# Mutating a nanobody against 8-oxo-dGTP diphosphatase

The target is 8-oxo-dGTP diphosphatase from Alicyclobacillus macrosporangiidus.

Target sequence: MAYALILDEKAQSVLMVQNADNASWTLPGGAVELGETLDRAVVREVYEETGLRIHVGRLVSVHERLWESRQEHVLFFTFTAEILGGEPRIMCPEEISAVEWVSISLANEYLSYHPGGVEALLHAGCPYVDESNME

Starting nanobody, numbered sequentially along its chain: QVQLQESGGGLVQPGGSLRLSCAASGSDFGKLYFGWYRQPPGKQREWVATISTKSNTLYADSVKGRFAISRDNAKNTVYLQMNDLKPEDTAVYYCNANEGDDSSWGQGTQVTVSS

This is the structural model for those sequences.
């Protein structure tokens, strides 16, 4: 799973999407497809959900979840990202019921699995390398 | 599992007001996020408003300044105050409650705005 942390120009709000099936709010993102790098997955998912074209920045978080009932082990990668173009909108209404700028205070409630909230994520980072693009 | 029952819908003239209620039972109300949705005639269900466990709110642009979501934890009830109603607000209104990936929907209440 790969997600984008996108702030508005004043860094007062975070772009979030509401999932149509369960009404949960998440960062824009989703499953990485076969043959796809993490950064390409984030670019594709953000476009498919919101219509935005983005530049992927730093990897700021990795978190994981074991679903014992499903025998699944899922890794979640969160990148910073900046908008290159477009206006946020619902591009896939069967999957996404809202695309909204959410205040950092409310975003931190939905992202409670990130210690220190959005502010801590903005100061975090480690190298992300796509060896397939190295020439 | 949460059970939700909406009420307060009806017929109203443009510019009028209604208050919808959503009574919740069968779960810990204080841990639930609530939302209001609506389905206009012949259209897909759309999100209207959300209220967090800490009473932080978020509204769709089409209703900002006219609608107010609130919760009363003592009564296990969520409200949608709808003011300055317009014909485009005509829809079946649904209450939703969620906790993480778990979600429950009410059966809906009809709101009709016509002169």
């Amino acid at each position: 799973m790969a997600y984008a942390l996108i702030l508005d120009e004043k860094a007062q709000s975070v772009l979030m999407v509401q999932n149509a099936d369960n009404a949960s709010w998440t960062l824009p993102g989703g499953a990485v497809e076969l043959g796809e790098t993490l950064d390409r997955a984030v670019v594709r998912e953000v476009y498919e959900e919101t219509g935005l074209r983005i530049h992927v920045g730093r990897l700021v978080s990795v978190h994981e979840r074991l679903w014992e009932s499903r025998q699944e082990h899922v890794l979640f990668f969160t990148f910073t990202a900046e908008i290159l173009g477009g206006e946020p909108r619902i591009m896939c209404p069967e999957e996404i019921s809202a695309v909204e700028w959410v205040s950092i205070s409310l975003a931190n409630e939905y992202l409670s699995y990130h210690p220190g909230g959005v502010e801590a994520l903005l100061h975090a980072g480690c190298p992300y390398v796509d060896e397939s693009n190295m020439e | 599992q949460v059970q939700l029952q909406e009420s307060g819908g009806g017929l109203v003239q443009p510019g009028g007001s209604l208050r919808l209620s959503c009574a919740a039972s069968g779960s810990d109300f204080g841990k639930l996020y609530f939302g209001w949705y609506r389905q206009p005639p012949g259209k897909q269900r759309e999100w209207v408003a959300t209220i967090s466990t800490k009473s932080n709110t978020l509204y769709a642009d089409s209703v900002k300044g006219r609608f107010a979501i609130s919760r009363d934890n003592a009564k296990n009830t969520v409200y949608l105050q709808m003011n300055d109603l317009k014909p485009e607000d005509t829809a079946v209104y649904y209450c939703n409650a969620n906790e993480g990936d778990d979600s429950s929907w009410g059966q809906g209440t009809q709101v009709t705005v016509s002169s």

Every structure here, and every verdict on whether binding rises, falls or holds, is computed rather than measured.

## S52D

Is the S52D variant worse at binding than the parent sequence, our best design so far?

Result: Yes, it is predicted to be far worse. In the binder's CDR2, S52 hydrogen-bonds to target E109. Aspartate would set one negative charge beside another, which may be why no reliable complex emerges.

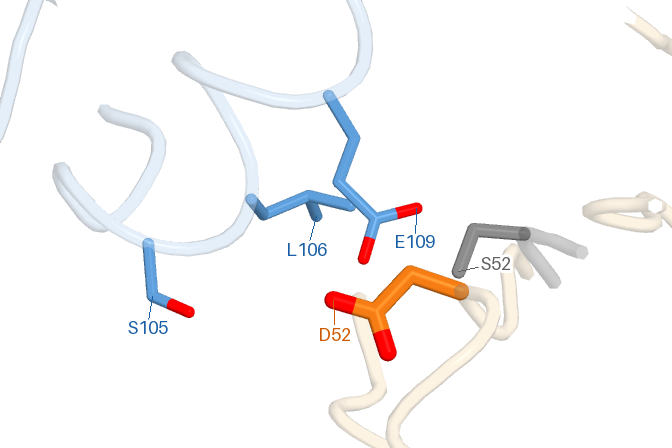
S52D near target S105, L106 and E109, with the old side chain gray, the new one orange and target residues blue. In every panel, a dashed line is a polar contact in that particular model; the text goes by what most predictions agree on, which may be fewer bonds.

## K54Y + L58I

Does K54Y + L58I make a stronger binder, a weaker one, or no difference?

Result: A weaker binder, by prediction. In CDR2, Y54 rests against target E109 as lysine did. I58 keeps leucine's contact with target L106 but trades W25 for E100. New contacts from binder T53 and W105 to target E109 and A23, respectively, apparently fail to compensate.

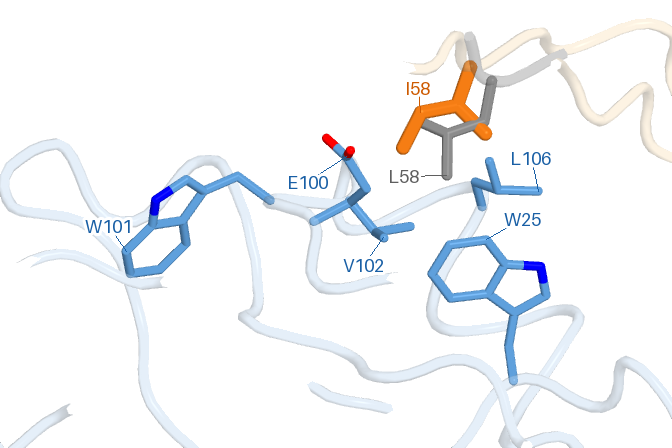
L58I among target W25, E100 and L106.

## T50Q + N98Q

If we introduce T50Q + N98Q, does binding go down?

Result: Yes, predicted binding drops. T50 in CDR2 and N98 in CDR3 only graze the target. After mutation, Q50 hydrogen-bonds to target W25, Q98 meets target S24, and binder Y33 gains a hydrogen bond to target E109. These added contacts do not explain the decline.

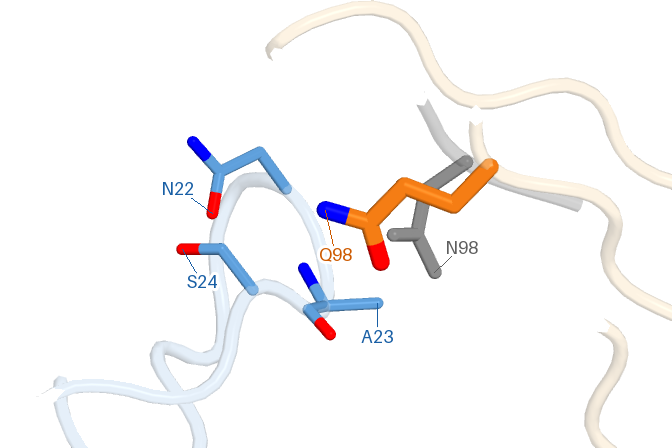
N98Q beside target N22, A23 and S24.

## Y33W + S52T

With Y33W + S52T in the binder, would the complex be more or less stable?

Result: Much less stable, as modelled. Y33 in CDR1 normally lies against target Y110, while S52 bonds to neighboring E109. Both replacements add bulk and may crowd this helix, but the variant has no trustworthy pose to inspect.

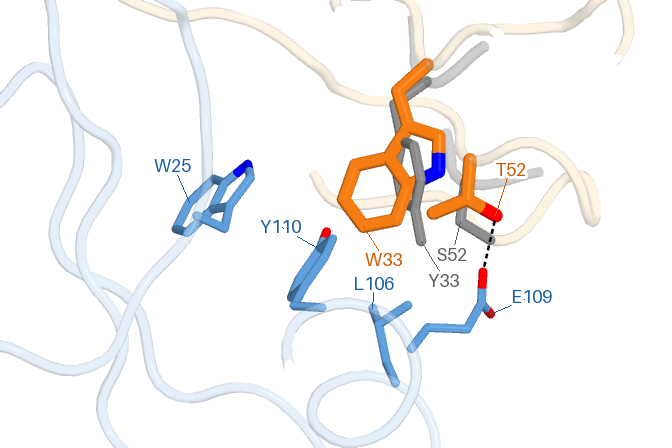
Y33W + S52T near target E109 and Y110.

## S52H + N56Y

In what direction, if any, would S52H + N56Y move binding?

Result: Sharply downward, in the prediction. Both original CDR2 residues hydrogen-bond to target E109, and N56 also touches target L106. Rings probably cannot reproduce the geometry of these small polar groups, and the binder's placement becomes uncertain.

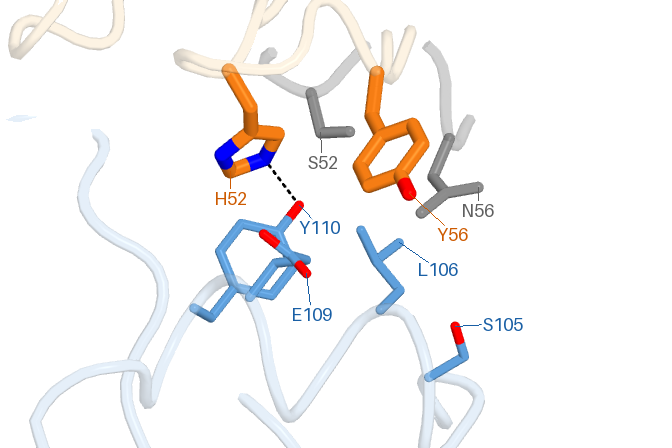
S52H + N56Y beside target L106 and E109.

## N98I

Does the N98I variant bind less well than the parent sequence?

Result: Yes, its computed binding is worse. N98 skims target N22 and A23, whereas isoleucine settles against A23. That hydrophobic contact looks reasonable and leaves the loss unexplained.

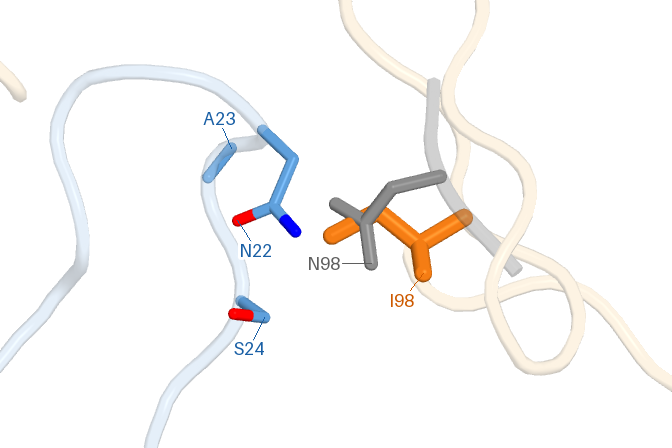
N98I next to target N22, A23 and S24.

## S52H + N56S

Where does S52H + N56S belong: stronger binder, weaker binder, or no change?

Result: A far weaker predicted binder. Two hydrogen-bond partners of target E109 are again replaced, and no convincing pose is found. Histidine at 52 fares badly with either a large or a small residue at 56, which casts suspicion on it without isolating it.

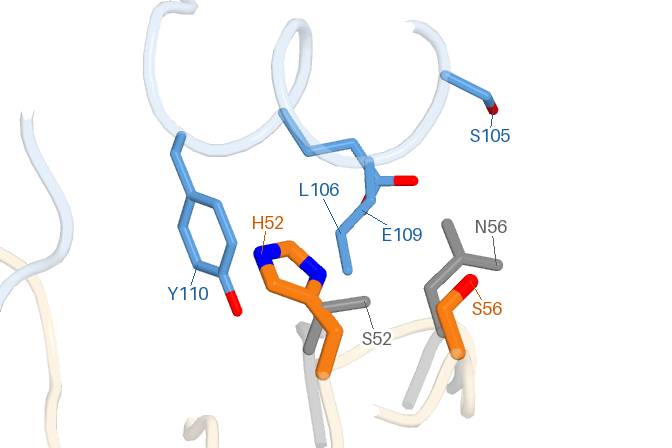
S52H + N56S near target L106 and E109.

## L58I + D101E

So if we make L58I + D101E, does binding fall?

Result: Yes, it is expected to fall. I58 again leaves target W25, now touching V102 and L106. In CDR3, the longer E101 swaps aspartate's salt bridge with target R65 for one with R70, and its backbone bonds to target N22. Both L58I variants lose the W25 contact, hinting that leucine's shape fits better.

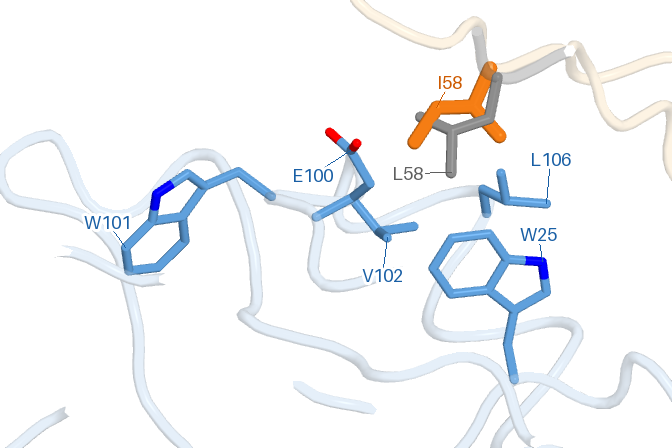
L58I with target W25, V102 and L106.

## S52K

Would S52K leave the complex more or less stable?

Result: Far less stable, by computation. Lysine might seem a natural partner for target E109, yet replacing serine's hydrogen bond this way yields no dependable pose. Since both charges fare badly here, size and bonding geometry probably matter more than charge.

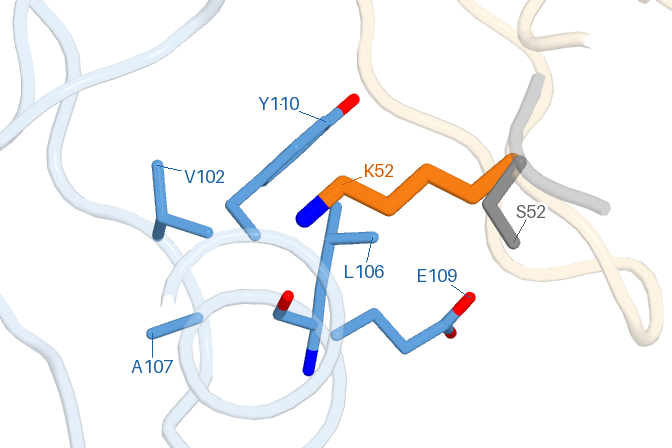
S52K, overlaid on the parent sequence's pose, near target L106, E109 and Y110.

## L58R + D101Y

Which way, if either, does L58R + D101Y shift binding?

Result: Predicted binding moves steeply downward. Arginine puts charge where L58 meets the target's hydrophobic W25 and L106, and tyrosine cannot keep the salt bridge to target R65. Either could be responsible, and the new contacts cannot be assigned reliably.

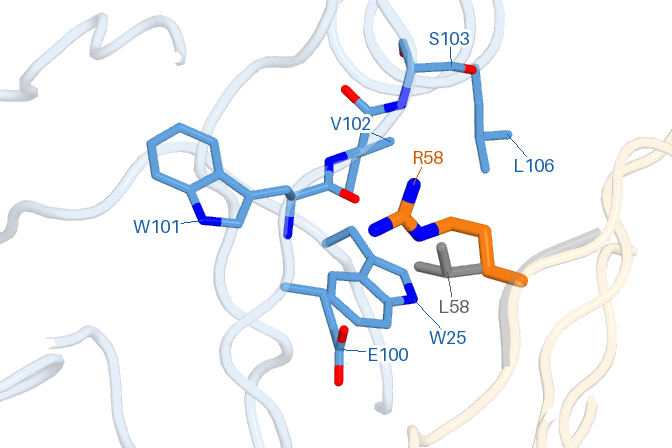
L58R, overlaid on the parent sequence's pose, near target W25, E100 and L106.

## L58F + S103I

Is L58F + S103I a poorer binder than the parent sequence?

Result: Yes, much poorer in the model, with no credible pose. Phenylalanine may be too bulky for leucine's place against target W25 and L106. In CDR3, isoleucine lacks the hydroxyl of S103, which bonds to the backbone of target N22. The starting nanobody remains the parent sequence.

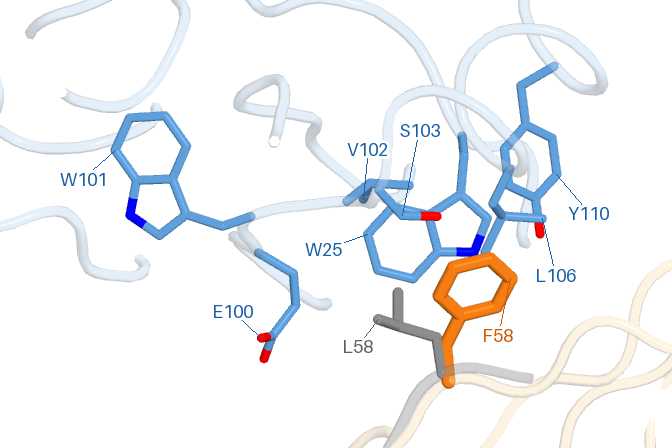
L58F, overlaid on the parent sequence's pose, near target W25 and L106.

## Y33F + E99L

If Y33F + E99L goes into the binder, does the complex gain or lose stability?

Result: It gains predicted stability, and both mutations carry forward. F33 keeps the contact with target Y110 and also leans on E109, suggesting that the ring suffices without its hydroxyl. Position 99 in CDR3 has no consistent target contact before or after, though removing a negative charge could help indirectly. Neither mutation can claim sole credit.

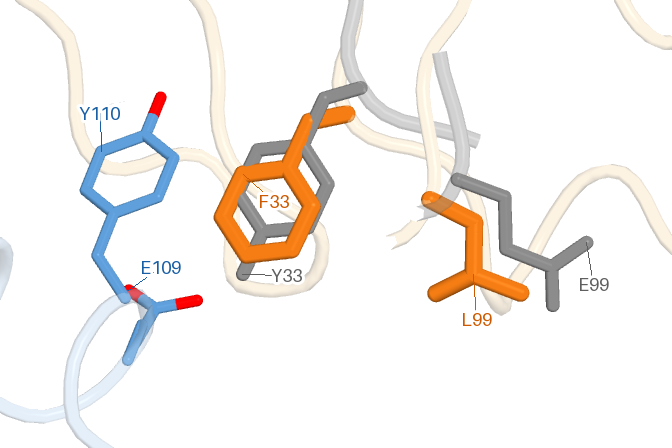
Y33F + E99L, shown with target E109 and Y110.

## T50S + D101E

If we now add T50S + D101E, does binding go down?

Result: No, computed binding goes up, and this becomes the parent sequence. T50 had come to hydrogen-bond with target W25, and the smaller serine preserves that bond. E101 gives up aspartate's salt bridge to target R65 and backbone bond to N22, which it now merely brushes. The contacts offer no clear reason for the gain.

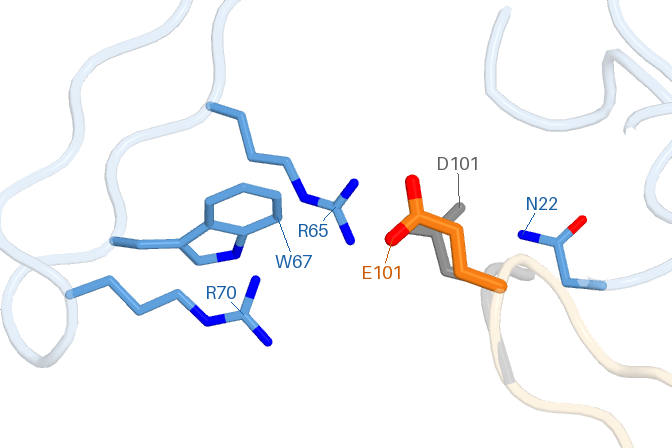
D101E with target N22, R65, W67 and R70.

## T53P

In what direction, if any, does T53P take binding?

Result: Upward, by prediction, so proline joins the parent sequence. T53 in CDR2 hydrogen-bonds to target E109, while P53 hardly reaches it. Proline restricts the backbone and may hold the loop in a shape that suits its neighbors' contacts, outweighing the lost bond.

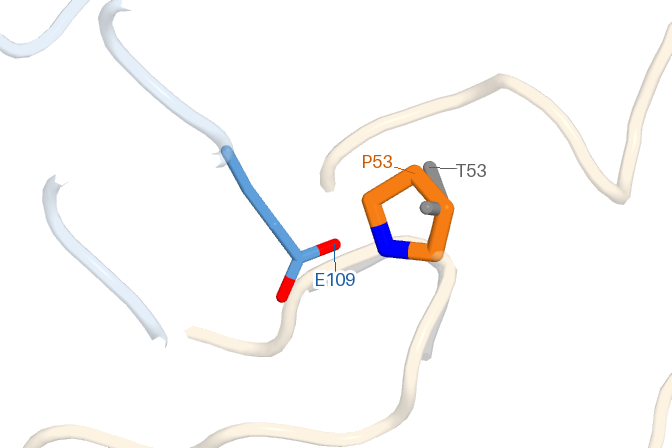
T53P beside target E109.

## F33E + S103K

How would you classify F33E + S103K: stronger, weaker or unchanged?

Result: Far weaker in predicted binding, so neither mutation is kept. E33 still touches target Y110 and even hydrogen-bonds to it, but loses the contact with E109, whose charge may repel it. K103 stays against target N22. Elsewhere, binder Y37, S50 and E101 lose contacts with target A23, W25 and W67, respectively, while binder N56 and L58 pick up target S105 and V102.

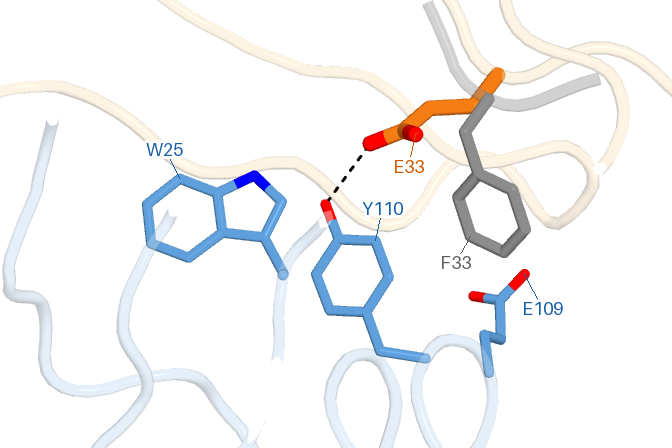
F33E near target W25, E109 and Y110.

## P53S

Is the P53S variant worse at binding than the parent sequence?

Result: Yes, it is modelled as worse, and proline stays. Both residues scarcely contact target E109, but with serine, binder L58 loses its hold on target L106. This fits the idea that proline helps by shaping CDR2.

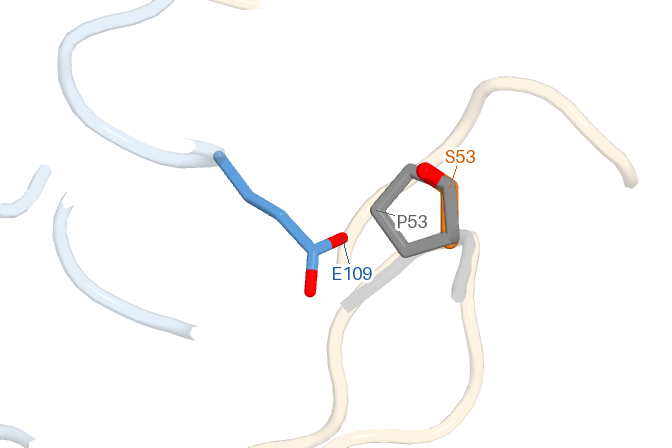
P53S beside target E109.

## What this target wants from a binder

The best design carries Y33F + T50S + T53P + E99L + D101E. It is predicted to bind far better than the start, with a confidently modelled interface.

Final sequence: QVQLQESGGGLVQPGGSLRLSCAASGSDFGKLFFGWYRQPPGKQREWVASISPKSNTLYADSVKGRFAISRDNAKNTVYLQMNDLKPEDTAVYYCNANLGEDSSWGQGTQVTVSS

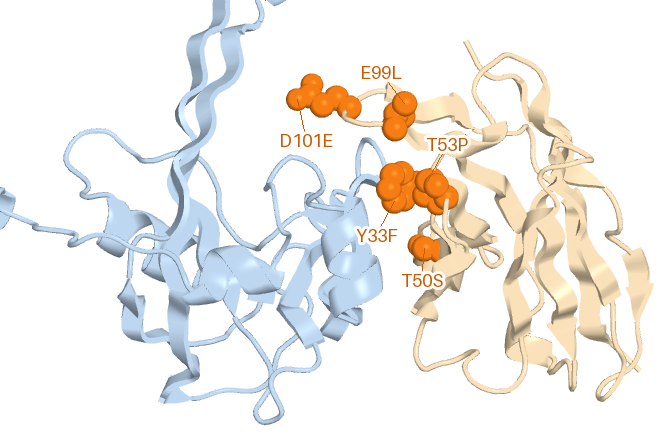
The final complex, with the target pale blue, the binder pale orange and side chains that differ from the start as orange spheres.

The predictions favor a CDR2 built around target E109, with hydrogen bonds from small polar S52 and N56 and the backbone of K54, and a rigid proline at 53. They also favor phenylalanine at 33 against target E109 and Y110, leucine at 58 against target W25 and L106, and a small hydroxyl side chain at 50 for W25.

The aromatic framework residues Y37 and W47, never varied, cover the target strands around Q18. In the final model, CDR3's acidic E101 lies against target W67 and pairs with R70, while binder S103 touches target N22, although neither position was tested alone.

The predictions argue against charge or bulk at binder position 52 and isoleucine at 98. With less certainty, because the mutations came in pairs, they also disfavor replacing L58 or putting glutamate or tryptophan at 33. Here, an extra contact is no guarantee of better predicted binding.